The target is a pectate lyase superfamily domain-containing protein from Mesangiospermae, the large group that holds most flowering plants, and the sequence used may be one domain of it. The binder is a minibinder of 63 residues. Structures and outcomes alike are computed: a model's judgement of the interface, not a laboratory assay, decided each label.

Target sequence: NAVFYARSFADKGGAQLYVPKGRWLTGSFNLTSHLTLFLEKDAIIIGAEESSQWPIVEPLPSYGQGLDLPGPRHRSLINGYNLTDVVITGNNGLIDGQGSVWWDWLRSHELNHSRPHLVEFLYSEEIVISNLTFLNSPAWSIHPVYCSNVKVHNVTIKTLLDAPLTDGIVPG
Starting binder: MNLTATSRRIEDDGHVVYEVEIRDEDGRVVFRNRLRPLDDDAPPIYFVAYAVDDDGELRIVES

Modelled complex:
Amino acid sequence: NAVFYARSFADKGGAQLYVPKGRWLTGSFNLTSHLTLFLEKDAIIIGAEESSQWPIVEPLPSYGQGLDLPGPRHRSLINGYNLTDVVITGNNGLIDGQGSVWWDWLRSHELNHSRPHLVEFLYSEEIVISNLTFLNSPAWSIHPVYCSNVKVHNVTIKTLLDAPLTDGIVPG
Amino acid sequence: MNLTATSRRIEDDGHVVYEVEIRDEDGRVVFRNRLRPLDDDAPPIYFVAYAVDDDGELRIVES
């Protein structure tokens, strides 16, 4: 077991969820304050291909038309809402959005709701995202909106060349 | 803030799934996710809590 900790979070307490090497399939999920999500070397979090695993949520106030379509949108893979002191990091682990199914649906006009992103924080503060590779996001890889003190460093973003309307980091 | 966690290995429709829940000091679930390992030899998912002791040293607090 690799023990990892960033000292900047120790004086408030906290915890680390350690994802070891291997491929880990998951649907959309929410983080909580004072949590570090740590992906070990050769650990891959893989977003599920089924759109039902990415719940529909209300659109952001500043995005009246939505990314692809007006109205409700798919919740991103990894989310924070009204959080403080959250870290997503690793030993060069990988987060794979499996975006090609979303890109195909967009191209074929089969989307009923705007595509999700990979990592999204809303109304949050003291966020660190580092030491990870983001692969093939359905739309944007890192999307902080209404956030403060967000640090992103040592991050690699890889997307297939035919991916429509995908961007690495898009602040709101 | 003292977080505690459980990680349960369950079988769902023929697949091994790890259900992780994290609770706050009031016992409320503040994190829940299910992760399906796609590799037969995947190591278990771990939860490690950290606190700072009176000497300023990091210590691990397990749940």

The site on the target is built from strand residues G14 to V19 and R23 to T26, joined by L35 and I46 and bordered by loops. It offers nonpolar side chains (L17, W24, L25, F29, L31, L35) and positive charge, notably at R23. In the starting model, the binder's strand 3 ran along the target's T26 and L25, with F31 among L17, F29, N30, L31 and L35, and N33 hydrogen-bonded to T26. In the loop that follows, binder L38 covered R23 and L25 while D39 formed a salt bridge with R23. Strand 4 paired, backbone to backbone, with the target's Y18, Q16 and G14.

Following F31->W + V48->Q, this binder was predicted to bind the target less tightly than the starting design, which remained the incumbent. W31, in strand 3, kept most of F31's nonpolar neighbors and added a side-chain hydrogen bond to the backbone of N30. Q48, in strand 4, kept its backbone pairing with Q16. V30 lost its contact with T32. Tryptophan's extra bulk may have strained a site that phenylalanine already filled, but the two edits were not separated.

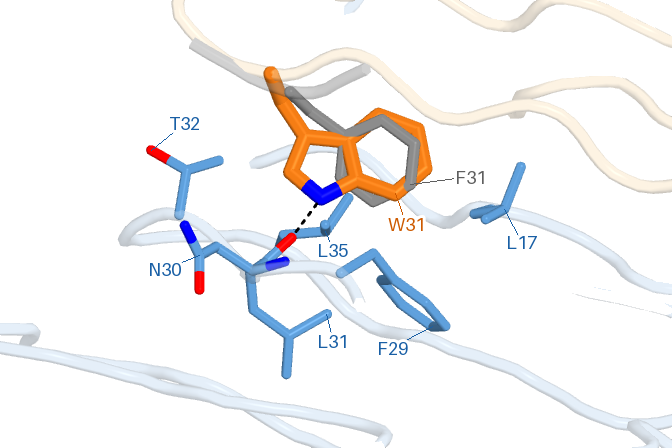
F31->W in close-up, with the old side chain gray, the new one orange and the target's L17, F29, N30, L31, T32 and L35 blue. The close-ups each come from a single predicted structure, whose polar contacts are dashed; the text goes by what most predictions agree on, which may be fewer bonds.

When L38->A was put into the binder, predicted affinity for the target fell below the incumbent's, which stayed in place. The residue sits in the loop after strand 3, and alanine still paired with R23 through the backbone and still touched R23 and L25. Around it, I22 lost L35, F47 lost A15, and D39 lost its hydrogen bond to the backbone of R23. The likely reason is size, since alanine covers less nonpolar surface than leucine.

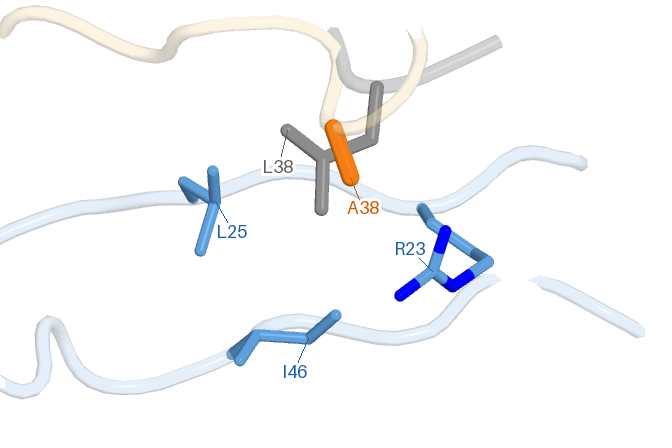
L38->A in close-up, with the target's R23, L25 and I46.

The effect of L38->V + A42->D on binding was predicted to be detrimental, so the incumbent did not change. V38 kept its backbone pairing and its contact with R23 but lost L25. In the loop before strand 4, A42 had rested against W24, whereas D42 only grazed K21, G22 and R23. D39's hydrogen bond to R23 and Y50's backbone pairing with G14 also disappeared. Lost nonpolar cover over L25 and W24 fits the result, though the share of each edit is unknown.

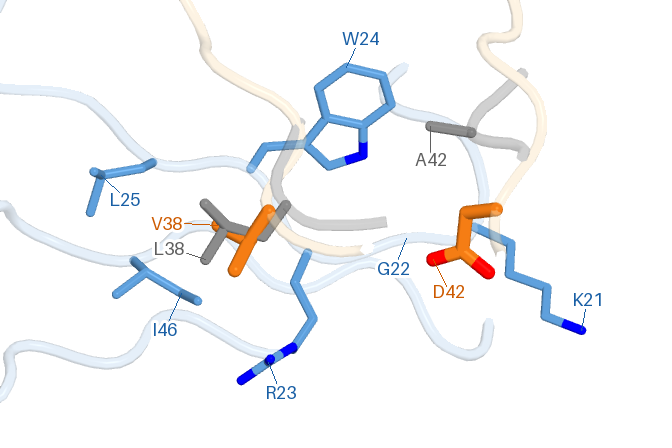
L38->V + A42->D in close-up, with the target's K21, G22, R23, W24, L25 and I46.

Following F31->L + L38->R, this binder was predicted to bind the target much less tightly than the incumbent, which was kept. F31 had sat in its nonpolar cluster and L38 on R23 and L25, but neither replacement could be placed reliably, so there are no new contacts to read. One plausible problem is that arginine brings positive charge next to the target's own R23. Leucine's lack of an aromatic ring could also have mattered.

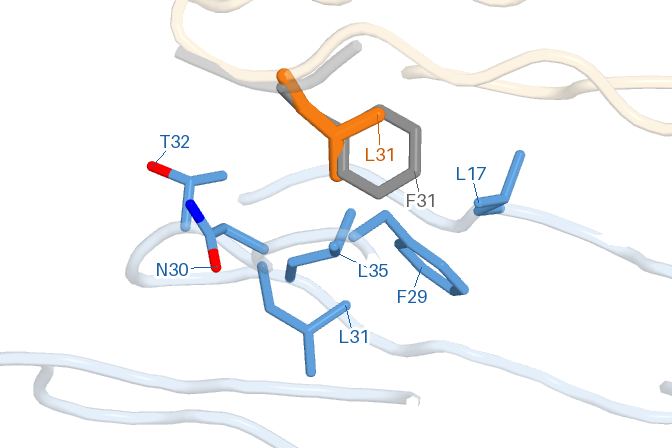
F31->L in close-up, with the target's L17, F29, N30, L31, T32 and L35.

When Y18->I was put into the binder, predicted affinity for the target rose, and this variant became the incumbent. Binder Y18, in strand 2, had packed against W24, while I18 made only slight contact with it. The one new contact was between L58 and A6. These changes do not explain the gain, since the edited residue itself touched the target less.

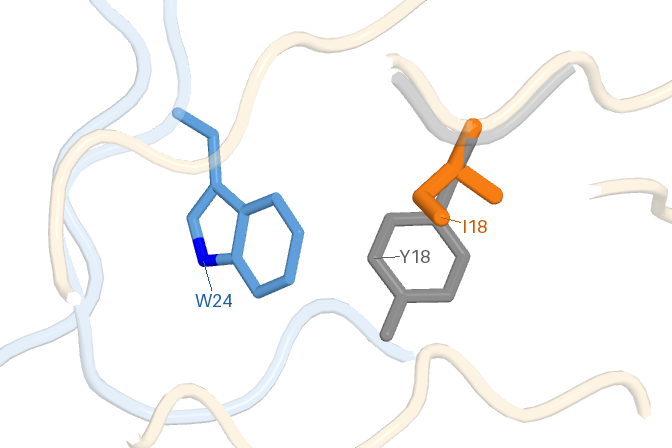
Y18->I in close-up, with the target's W24.

The effect of L38->Q + P44->M on binding was predicted to be strongly detrimental, and the incumbent with I18 stood. Q38 kept all of L38's contacts and even added a backbone hydrogen bond to R23. P44, in the loop, had touched P20 only lightly, and M44 had no lasting contact. Nearby, P43 moved from K21 to W24, and F47 from A15 to L17. The contacts do not account for so large a drop, though a polar glutamine may suit the surface of L25 poorly.

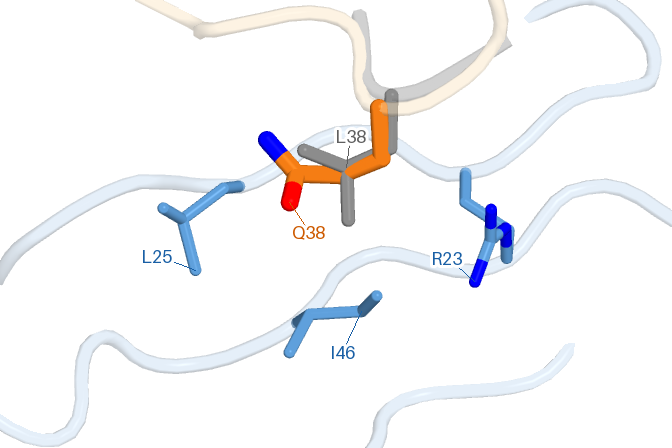
L38->Q in close-up, with the target's R23, L25 and I46.

Following V48->A + Y50->W, this binder was predicted to bind the target about as tightly as the incumbent, which was retained. Both positions lie in strand 4. A48 kept the backbone pairing with Q16. W50 kept the pairing with G14 and the contacts with G13, G14 and A15, while adding Q16 and a side-chain hydrogen bond to the backbone of K12. The larger aromatic ring seems to have been accommodated, with no predicted benefit from the extra contacts.

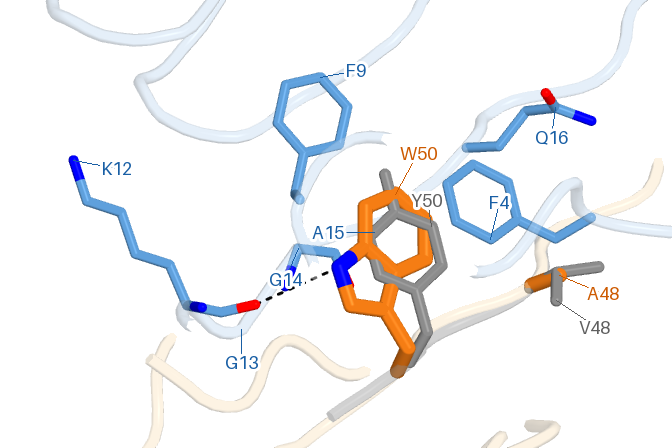
V48->A + Y50->W in close-up, with the target's F4, F9, K12, G13, G14, A15 and Q16.

When I22->V + I45->P was put into the binder, predicted affinity for the target rose, and both edits joined I18 in the new incumbent. In strand 2, V22 lost I22's contact with L35. In the loop before strand 4, P45 gave up L17, kept W24 and gained P20. The whole pose shifted: F31 reached T32, L35 reached T26, and L38 added a backbone hydrogen bond to R23, while M1, L3 and R34 each lost a contact. Proline is nonpolar and so suits W24, but the gain cannot be assigned to either edit.

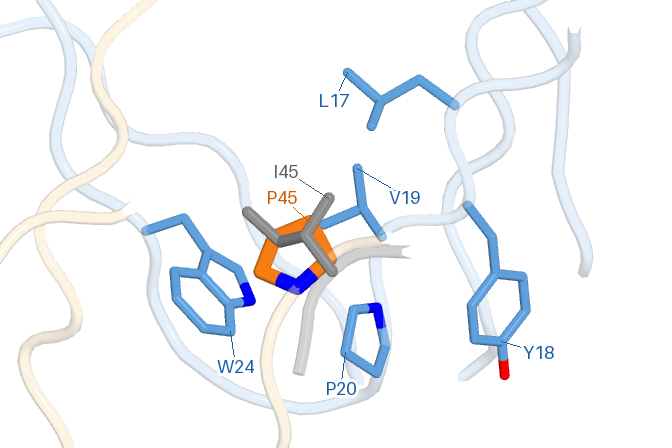
I45->P in close-up, with the target's L17, Y18, V19, P20 and W24.

The effect of N33->Q + Y50->F on binding was predicted to be detrimental, leaving the incumbent in place. Q33, in strand 3, kept the hydrogen bond to T26 and the contact with F29. F50 kept the backbone pairing with G14 but lost Y50's side-chain hydrogen bonds to T36 and to the backbone of H34. Phenylalanine has no hydroxyl group, which probably explains those two losses. Whether they drove the result is unclear with N33 changed as well.

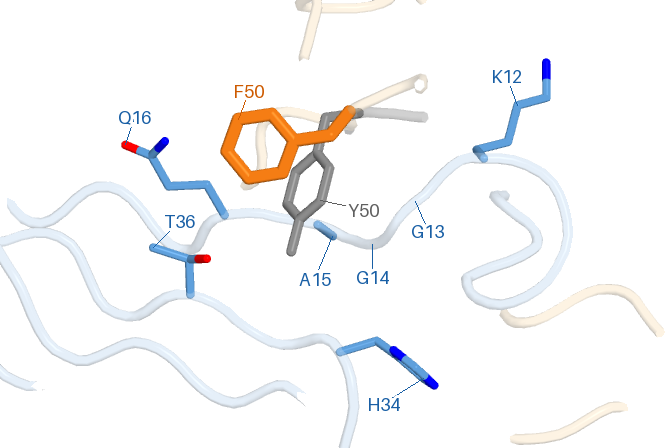
Y50->F in close-up, with the target's K12, G13, G14, A15, Q16, H34 and T36.

Following R36->E + L38->E, this binder was predicted to bind the target much less tightly than the incumbent, which was kept. E36, in strand 3, held on to both the backbone pairing and the contact with L25. E38 formed a salt bridge with R23, but it lost L25, and neighboring D39 lost all its contacts with R23. The second acid apparently took over D39's role instead of adding to it, at the cost of a nonpolar contact.

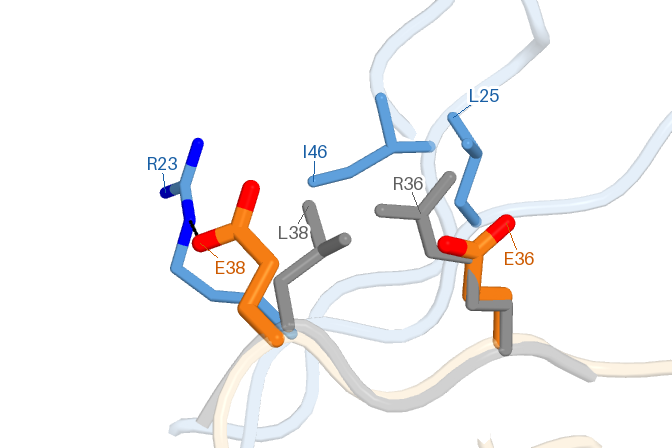
R36->E + L38->E in close-up, with the target's R23, L25 and I46.

When F31->Y + D39->Y was put into the binder, predicted affinity for the target fell sharply, and the incumbent stayed. Neither tyrosine could be positioned with confidence. Before the change, F31 filled its nonpolar cluster and D39 held R23 by a salt bridge and a side-chain hydrogen bond to its backbone. Tyrosine at 39 carries no negative charge to match R23, a probable loss, but F31->Y may have contributed too.

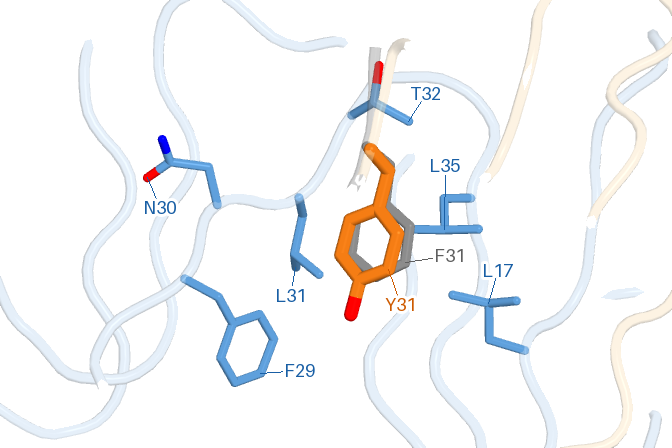
F31->Y in close-up, with the target's L17, F29, N30, L31, T32 and L35.

The effect of M1->E + D39->R on binding was predicted to be detrimental, and the incumbent was unchanged. At the flexible start of the chain, M1 had no lasting contact, and E1 only brushed F9 and A10. R39 lost every contact D39 had made with R23, and L38 lost its extra backbone hydrogen bond there. Two positive charges facing each other at 39 and R23 is the likeliest problem, though the edits were tried together.

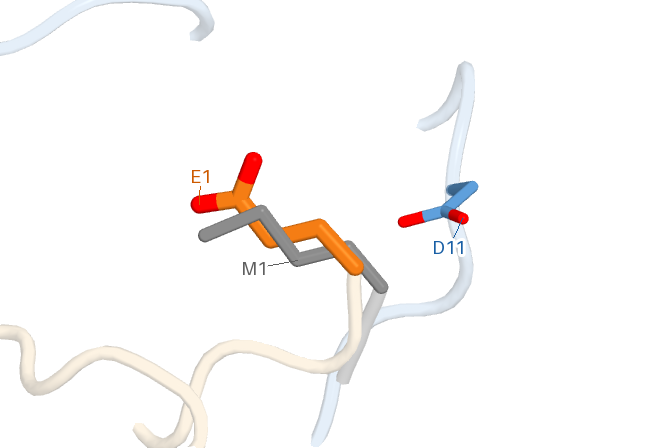
M1->E in close-up, with the target's D11.

Following N33->H, this binder was predicted to bind the target much less tightly than the incumbent, which remained. H33 kept the hydrogen bond to T26 and the contact with F29, and even gained a side-chain hydrogen bond to the backbone of G27. The listed contacts do not explain the drop.

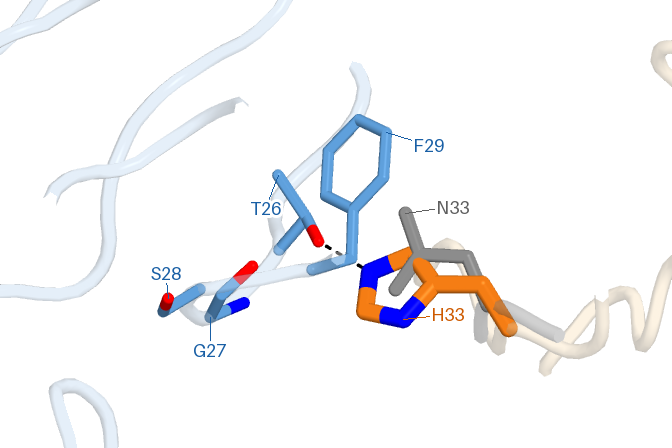
N33->H in close-up, with the target's T26, G27, S28 and F29.

When L38->I + P45->I was put into the binder, predicted affinity for the target fell sharply, so L38 and P45 stayed in the incumbent. I38 kept R23 and L25 but lost the extra backbone hydrogen bond to R23. I45 kept P20 and W24 and recovered L17. R34 regained its backbone hydrogen bond to T26, and Y50 lost G13. Changes this small leave the size of the fall unexplained.

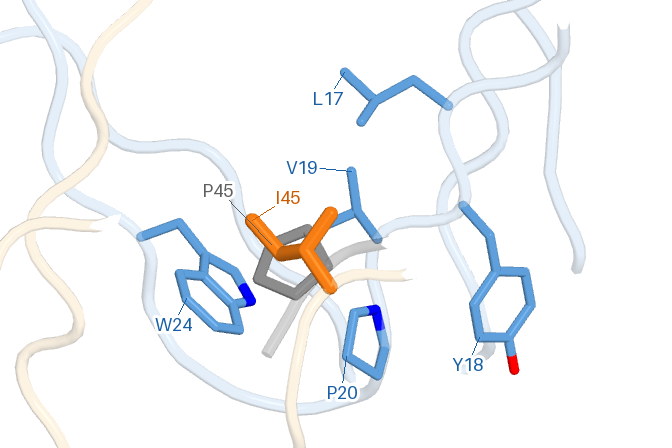
P45->I in close-up, with the target's L17, Y18, V19, P20 and W24.

The effect of I18->Y + Y46->E on binding was predicted to be favorable, and both edits passed into a new incumbent. Binder Y18 was thus restored and packed on W24 again. E46, in strand 4, kept both the backbone pairing and the contact with the target's Y18. M1 regained H34, R34 regained T26 and F47 regained A15, while L38 lost a backbone hydrogen bond and P45 lost P20. The recovered aromatic contact with W24 may have helped, but the edits were not tested apart.

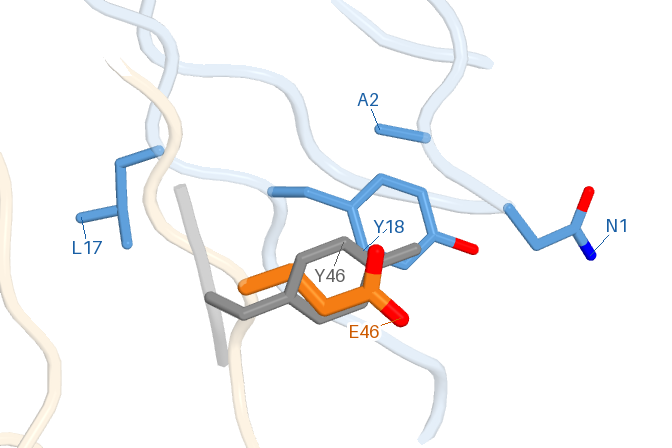
Y46->E in close-up, with the target's N1, A2, L17 and Y18.

Following L35->N + L38->M, this binder was predicted to bind the target much less tightly than the incumbent, which held its place. L35, in strand 3, had packed on W24 and T26, and L38 on R23 and L25. Neither new side chain had a dependable position. Polar asparagine is a poor match for W24, which may be part of the reason.

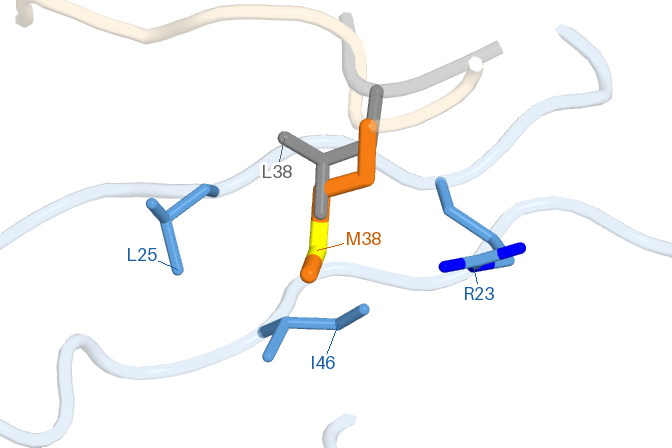
L38->M in close-up, with the target's R23, L25 and I46.

When N33->H was put into the binder again, now beside Y18 and E46, predicted affinity for the target fell sharply and the incumbent was kept. H33 still bonded to T26 and touched F29, but R34 lost its backbone hydrogen bond to T26, L35 lost T26 and F47 lost A15. Histidine's larger ring may have disturbed its neighbors.

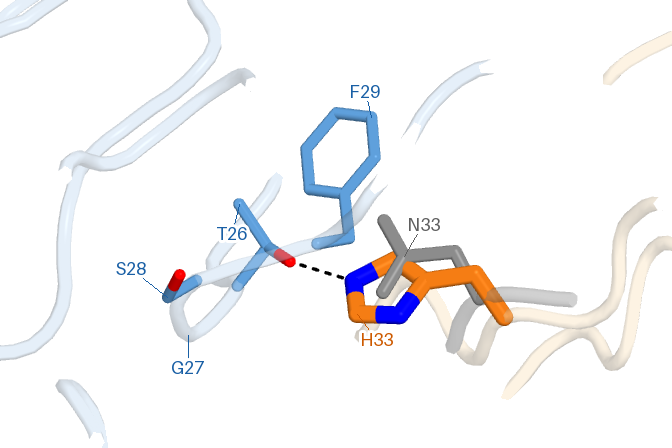
N33->H in close-up, with the target's T26, G27, S28 and F29.

The best design overall was therefore the incumbent set by I18->Y + Y46->E. It was predicted to bind far better than the starting design, from which it differs by I22->V, I45->P and Y46->E.

Final binder: MNLTATSRRIEDDGHVVYEVEVRDEDGRVVFRNRLRPLDDDAPPPEFVAYAVDDDGELRIVES

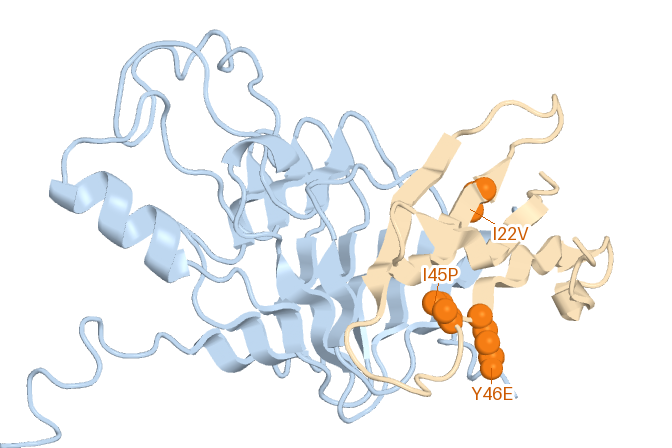
The whole final complex, with the target pale blue, the binder pale orange and the side chains that differ from the start shown as orange spheres.

The predictions favor a binder that covers this target's nonpolar patch and keeps an acid opposite R23. Position 38 wants leucine: alanine alone was worse, and every other replacement lost in company with a second edit. Position 31 wants phenylalanine among L17, F29, L31 and L35, since tryptophan, leucine and tyrosine all came with losses, though never alone. W24 is best met by nonpolar or aromatic side chains, with L35, P37, A42, P45 and Y18 around it in the final model. Proline at 45 arrived with a gain and its removal with a loss, both times alongside another edit. Position 18 is less settled, because isoleucine helped early and tyrosine returned later with E46.

Polar positions are just as particular. N33 should stay: histidine failed twice on its own even though it kept the bond to T26, and glutamine lost alongside Y50->F. D39 should remain acidic, as arginine and tyrosine both accompanied losses. At 50, a large aromatic that can also hydrogen-bond looks safest, tyrosine or perhaps tryptophan. Glutamate is acceptable at 46, where the backbone pairing persists. The main things to avoid are positive charge near R23, polar side chains over L25 or W24, and trusting a preserved contact as proof of a preserved interface.